Student: The target is an ANTAR domain-containing protein from an unclassified Bacteroidota bacterium, possibly just one domain of it.

Its sequence is: METDEQIRQRIQQSQAVLEEGGTLEAVLRLLRQAGCSKTDSMRVVRSLKEVPLGEAKRIVHFSDAWQERRADDEHFHDELAQTFEGNAS

The starting design, an 89-residue minibinder, is: SEVERRAYLKAVIQRLDSLMDAVEFVLLQTKSEKVKKRGEEVIKYAKYVKSLAKAGKESRETIEKELEKLKKLVEKLKEAMAEYAKANQ

Predicted starting complex, target first:
Amino acid sequence: METDEQIRQRIQQSQAVLEEGGTLEAVLRLLRQAGCSKTDSMRVVRSLKEVPLGEAKRIVHFSDAWQERRADDEHFHDELAQTFEGNAS
Amino acid sequence: SEVERRAYLKAVIQRLDSLMDAVEFVLLQTKSEKVKKRGEEVIKYAKYVKSLAKAGKESRETIEKELEKLKKLVEKLKEAMAEYAKANQ
Repeated sequence: METDEQIRQRIQQSQAVLEEGGTLEAVLRLLRQAGCSKTDSMRVVRSLKEVPLGEAKRIVHFSDAWQERRADDEHFHDELAQTFEGNAS
Repeated sequence: SEVERRAYLKAVIQRLDSLMDAVEFVLLQTKSEKVKKRGEEVIKYAKYVKSLAKAGKESRETIEKELEKLKKLVEKLKEAMAEYAKANQ
């Protein structure tokens, strides 16, 4: 995971993309191209869109930018989330 | 063949990235120090196995042995998550 300072820089860069008329999908593609992990991309989206982490997760998971990982990501999420539901927050 | 070898290693890397992201998401949410410790152990070892796969110098047999060790760490993480969930019912 990137540091909080690194995430703040990602947020600032992403805000600039949106301000120039870019889409959230374009932001996600640029984050991935820059080497941002899927989980760190959720951290960026959480702050960028001011949504709970769970909603940021849904946005990133169902994006085109992460489509080819979707099956593997669902497998591991399901394996871990079933034992975790409802008590981590 | 070399094509099959490259395809195998690419699939391993993708699954490791998916596992690490799923674990990182748990770590963003958990308050359990034991879950944090086990999750960090999984991520550290997954990064090690990923580095072996990216270097491409190890046999499939060696990669599979390392993946089996990683699976055992994931089971310990799941045990810690289950313990925490029960303690907080």

What is the site like?

Tutor: Mostly helical. The target offers hydrophobic surface at M42, L53, F76, L80 and F84, and polar groups at T39, R69, D72 and D73. The binder meets it with helices 1 and 3. All structures here are computed, so every effect on binding is a prediction, not a measurement.

Student: The first trial makes two mutations in binder helix 1: S to L at position 18 and L to V at position 28. What happens?

Tutor: S18 hydrogen-bonds to target R69 and D73 and rests against D72 and F76, while L28 touches target M1, T39, R43 and L53. Predicted affinity falls sharply, so the starting design remains the parent sequence. No reliable pose emerges, and either mutation could be responsible.

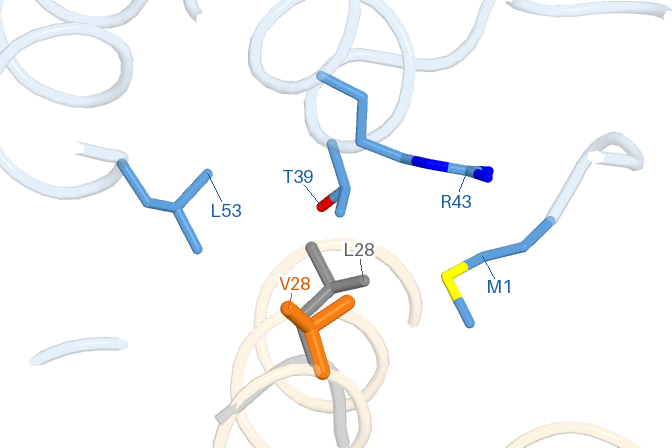
L to V at position 28, overlaid on the parent pose, with the old side chain gray, the new one orange, and target M1, T39, R43 and L53 blue. The close-ups each come from a single predicted structure, whose polar contacts are dashed; the text counts only contacts that most of the models share.

Student: What about S to V at position 18 alone, replacing the partner of target R69 and D73?

Tutor: It comes out far behind in the prediction. Valine touches the same residues without the hydrogen bonds, the pose shifts, and binder R15 loses its contacts with target D72 and F76. This spot probably needs a small hydroxyl-bearing side chain.

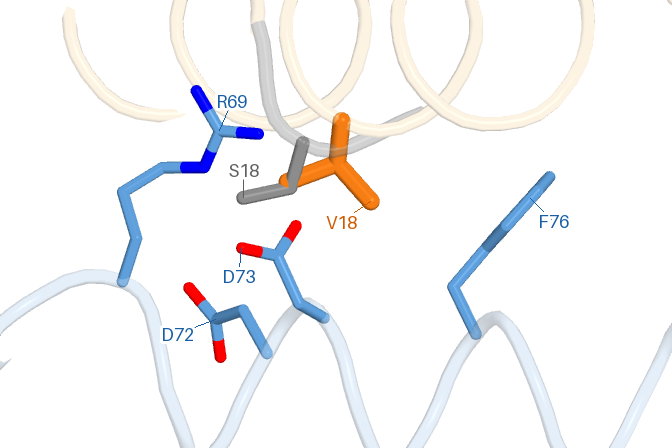
S to V at position 18, beside target R69, D72, D73 and F76.

Student: And F to Y at position 25 in helix 1?

Tutor: F25 lies against target M42, L53 and K57. Predicted affinity rises, and Y25 joins the parent sequence. Tyrosine keeps the same neighbors, so the contacts don't explain the gain, though a ring with a polar tip may suit a hydrophobic patch bordered by lysine.

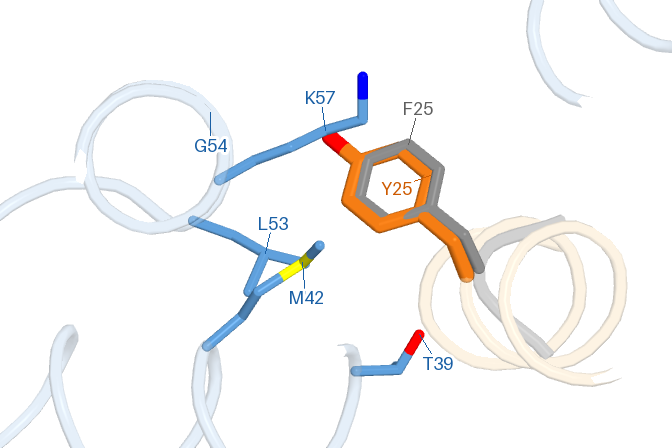
F to Y at position 25, with target M42, L53 and K57.

Student: How about Q to Y at position 14 with E to D at position 75?

Tutor: Q14, in helix 1, hydrogen-bonds to the target's E68 backbone and D72 and touches R69. E75, in helix 3, sits near the like-charged target E79. The modelled interaction gets much weaker. D75 makes no lasting contact, Y14 bonds to the target's E68 and R69 backbones but not to D72, and binder S18 loses its bond to R69. The bulky ring may disturb this polar network, but its effect isn't isolated.

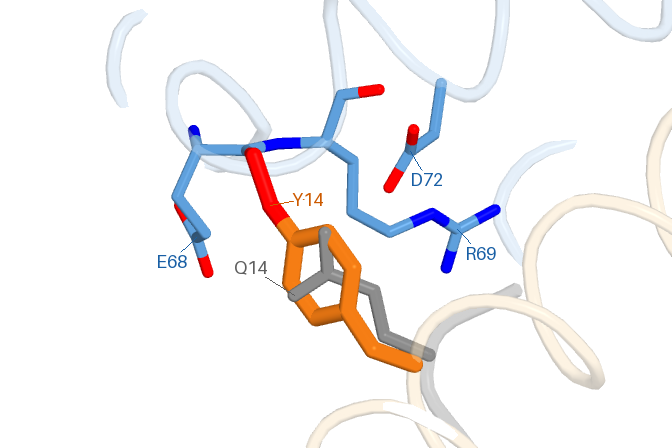
Q to Y at position 14, near target E68, R69 and D72.

Student: What comes of L to W at position 19 and Y to E at position 25?

Tutor: L19, in helix 1, leans on target F76, and Y25 covers target M42, L53 and K57. The pair is predicted to be very harmful, leaving no dependable pose. Tryptophan may crowd F76, or glutamate may put a charge on hydrophobic surface.

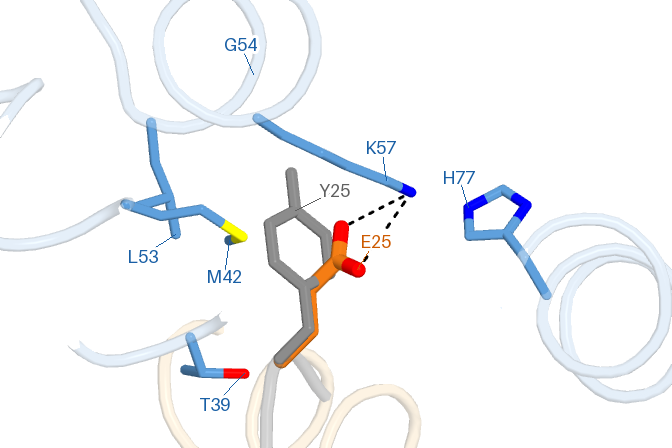
Y to E at position 25, facing target M42, L53 and K57.

Student: Suppose S to L at position 18 comes with K to Q at position 78?

Tutor: S18 bonds to target R69 and D73, and K78 in helix 3 forms a salt bridge with target E79. Predicted affinity decreases greatly, and the binder cannot be placed with confidence. Losing the bridge may matter, but both trials containing L18 suggest that leucine fits poorly in the serine's place.

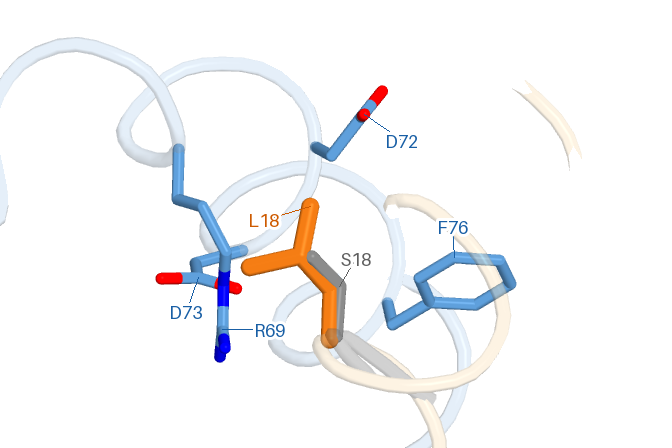
S to L at position 18, overlaid on the parent pose by target R69, D72, D73 and F76.

Student: What do E to Q at position 24 and V to F at position 74 do?

Tutor: E24, in helix 1, bonds to the target's M1 backbone and touches T39, but lies near the negative D40. V74, in helix 3, only grazes target E79. Predicted affinity increases, and both mutations are carried forward. Q24 still touches M1 and T39, without the hydrogen bond, while F74 settles against target E79 and L80. Less repulsion, more packing, or both could account for it.

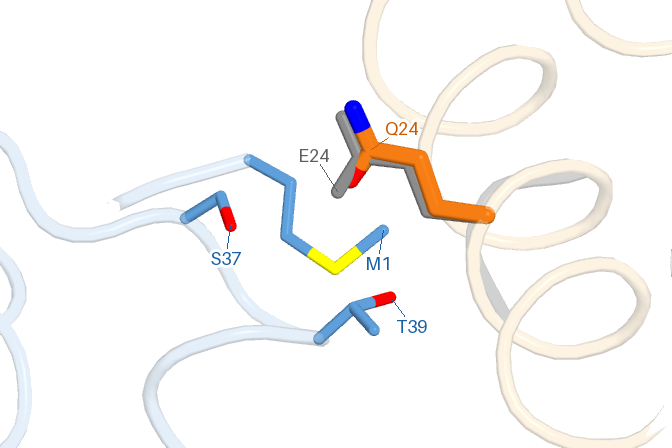
E to Q at position 24, with target M1, S37 and T39.

Student: And L to Q at position 28?

Tutor: In the parent sequence, L28 nestles against target M1, R43 and L53. Predicted affinity falls steeply, with no trustworthy pose. As this mutation stands alone, it suggests that the patch needs a nonpolar partner, perhaps because burying an amide costs it its bonds to water.

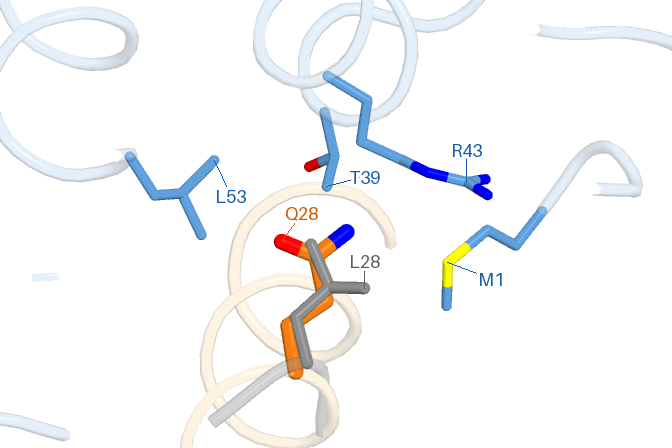
L to Q at position 28, overlaid on the parent pose near target M1, T39, R43 and L53.

Student: What about L to I at position 19 with A to G at position 22?

Tutor: Both helix 1 residues touch target F76. The variant comes out behind in the prediction. I19 keeps that contact, but G22 only brushes target L80, and binder R15 loses its salt bridge to target D72. Glycine removes a packing methyl group, and both new residues favor helices less than the old ones, which may contribute.

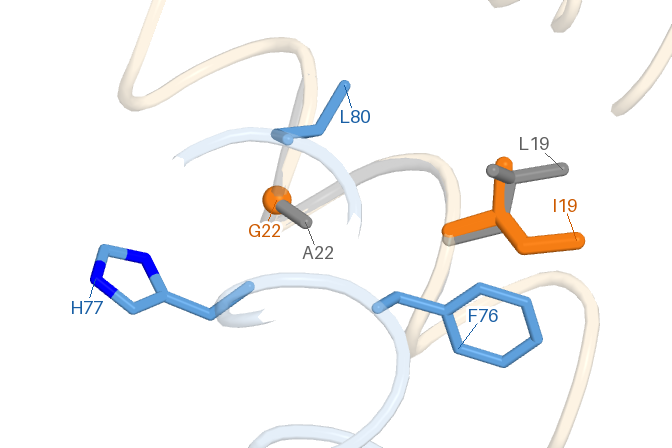
A to G at position 22 and L to I at position 19, by target F76, H77 and L80.

Student: How do R to I at position 15 and D to E at position 21 fare?

Tutor: Both are in helix 1. R15 pairs with target D72 and touches F76. D21 hydrogen-bonds to the target's K38 and T39 backbones and the T39 side chain, and forms a salt bridge with R69. The modelled interaction gets far weaker, and no convincing pose remains. Glutamate keeps the charge but may be too long for that network, although losing R15 could also matter.

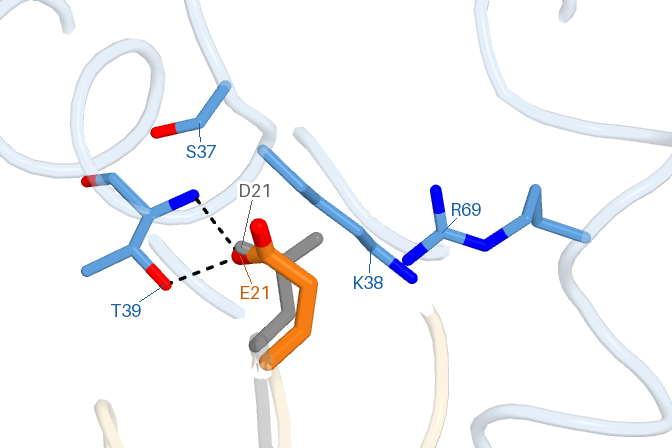
D to E at position 21, among target S37, K38, T39 and R69.

Student: What follows from T to I at position 30 and L to F at position 77?

Tutor: T30, in the loop after helix 1, has no stable target contact, and L77 in helix 3 scarcely reaches target L80. This variant comes out ahead in the prediction and becomes the parent sequence. I30 now meets target F84, F77 presses on L80, and binder K78 regains packing against target E79. Fuller hydrophobic coverage is the likely reason, with neither mutation separately credited.

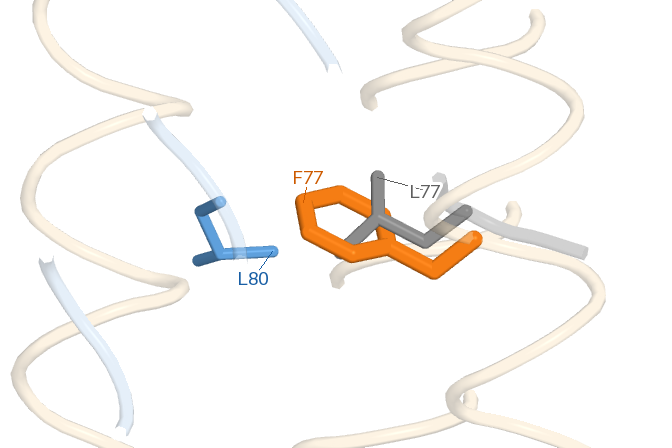
L to F at position 77, next to target L80.

Student: And L to A at position 16?

Tutor: L16, in helix 1, makes no consistent contact with the target. The mutation is predicted to be harmless, but it isn't kept. A16 makes none either. Elsewhere, binder R15 gains a hydrogen bond to target H75 while binder A22 and V26 lose some packing, with no evident net effect.

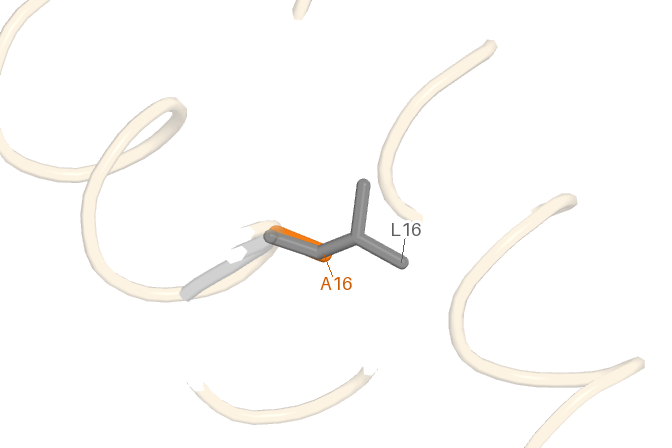
L to A at position 16, with no target residue close enough to draw.

Student: What about V to E at position 3?

Tutor: V3 lies early in helix 1, off the interface. Predicted affinity is essentially unchanged, and the parent sequence stays. The glutamate doesn't engage the target either, which probably explains why its charge is tolerated.

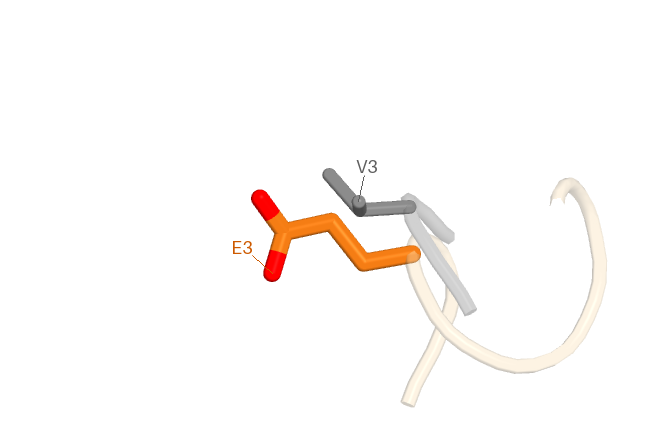
V to E at position 3, with no target residue near enough to show.

Student: What happens with Q to N at position 14 and D to S at position 17?

Tutor: Q14 bonds to the target's E68 backbone and D72, while D17, a helical turn along, just skims target R69. Predicted affinity decreases. The backbone of S17 bonds to R69, but N14 loses both of glutamine's hydrogen bonds. One methylene shorter, asparagine seems unable to span the gap.

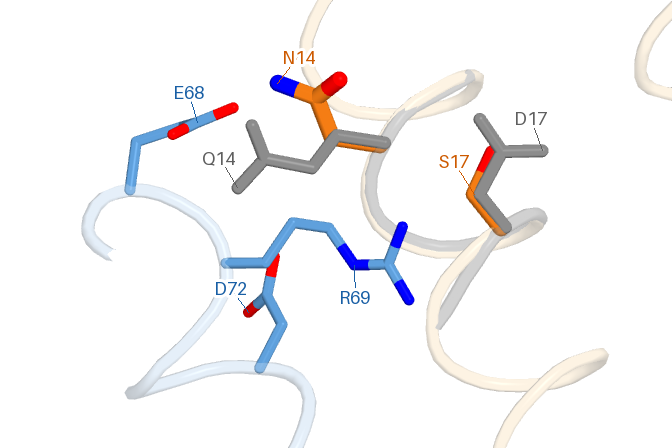
Q to N at position 14 and D to S at position 17, near target E68, R69 and D72.

Student: And if Q to N at position 14 comes with E to L at position 2?

Tutor: Q14 starts with those same bonds, and binder E2, at the start of helix 1, has no regular target partner. The modelled interaction again gets weaker. L2 finds no partner, and N14 hardly reaches target R69. Together, these two trials point to the shortened amide as the likely cause.

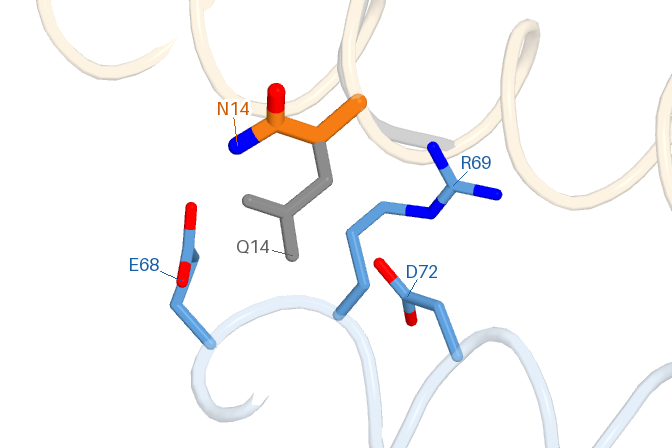
Q to N at position 14, facing target E68, R69 and D72.

Student: How about S to D at position 18 with A to I at position 82?

Tutor: S18 bonds to target R69 and D73, and A82 in helix 3 touches target N87. The combination is predicted to be strongly harmful, and its pose is uncertain. Aspartate would plausibly be repelled by target D72 and D73, though the bulkier I82 could contribute.

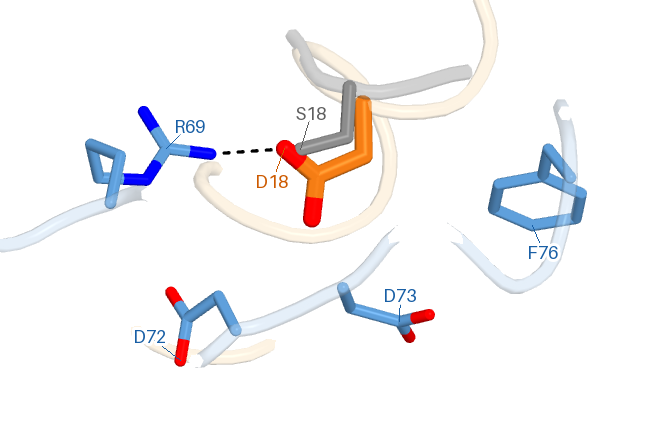
S to D at position 18, among target R69, D72, D73 and F76.

Student: What of Y to A at position 25 and K to M at position 86?

Tutor: Y25 rests on target M42, L53 and K57. K86, in helix 3, touches target N87, and their backbones share a hydrogen bond. Predicted affinity falls a long way, with no credible pose. Methionine could still make a backbone bond, so losing the ring is the likelier cause, though unproven.

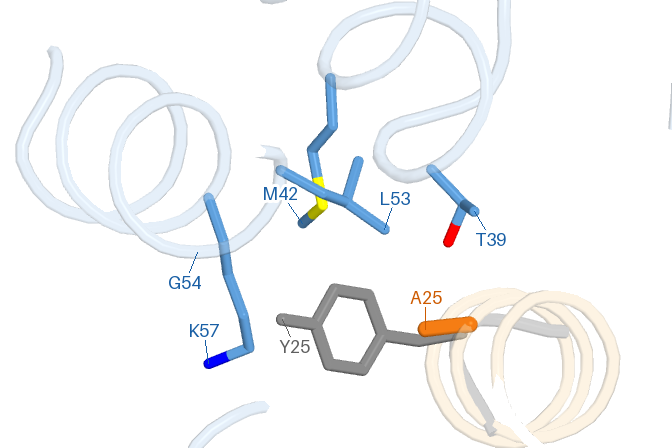
Y to A at position 25, overlaid on the parent pose by target M42, L53 and K57.

Student: Which design is best overall?

Tutor: The one combining E to Q at position 24, F to Y at position 25, T to I at position 30, V to F at position 74 and L to F at position 77. It comes out far ahead of the start in the prediction, with a confidently modelled interface.

Its sequence is: SEVERRAYLKAVIQRLDSLMDAVQYVLLQIKSEKVKKRGEEVIKYAKYVKSLAKAGKESRETIEKELEKLKKLFEKFKEAMAEYAKANQ

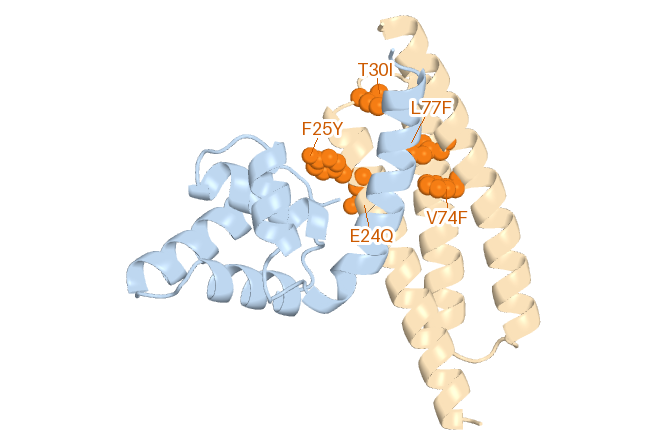
The whole final complex, with the target pale blue, the binder pale orange, and side chains that differ from the start as orange spheres.

Student: So what does this target want from a binder?

Tutor: The predictions favor precisely sized polar residues on binder helix 1: Q14 reaching target E68 and D72, a small S18 bonding to R69 and D73, and probably D21 linking K38, T39 and R69. Further along, they favor an aromatic ring at binder position 25, preferably tyrosine, over target M42, L53 and K57, and leucine at position 28, while binder L19 and A22 cover target F76.

On the evidence of paired mutations, they also favor a neutral Q24 where glutamate sits near target D40, and large hydrophobic side chains at binder positions 30, 74 and 77 against target L80 and F84. Binder positions 3 and 16 appear tolerant. The changes they suggest avoiding are hydrophobic or acidic residues at 18, a shorter or bulkier side chain at 14, glutamine at 28 and, less certainly, glycine at 22 or loss of the ring at 25.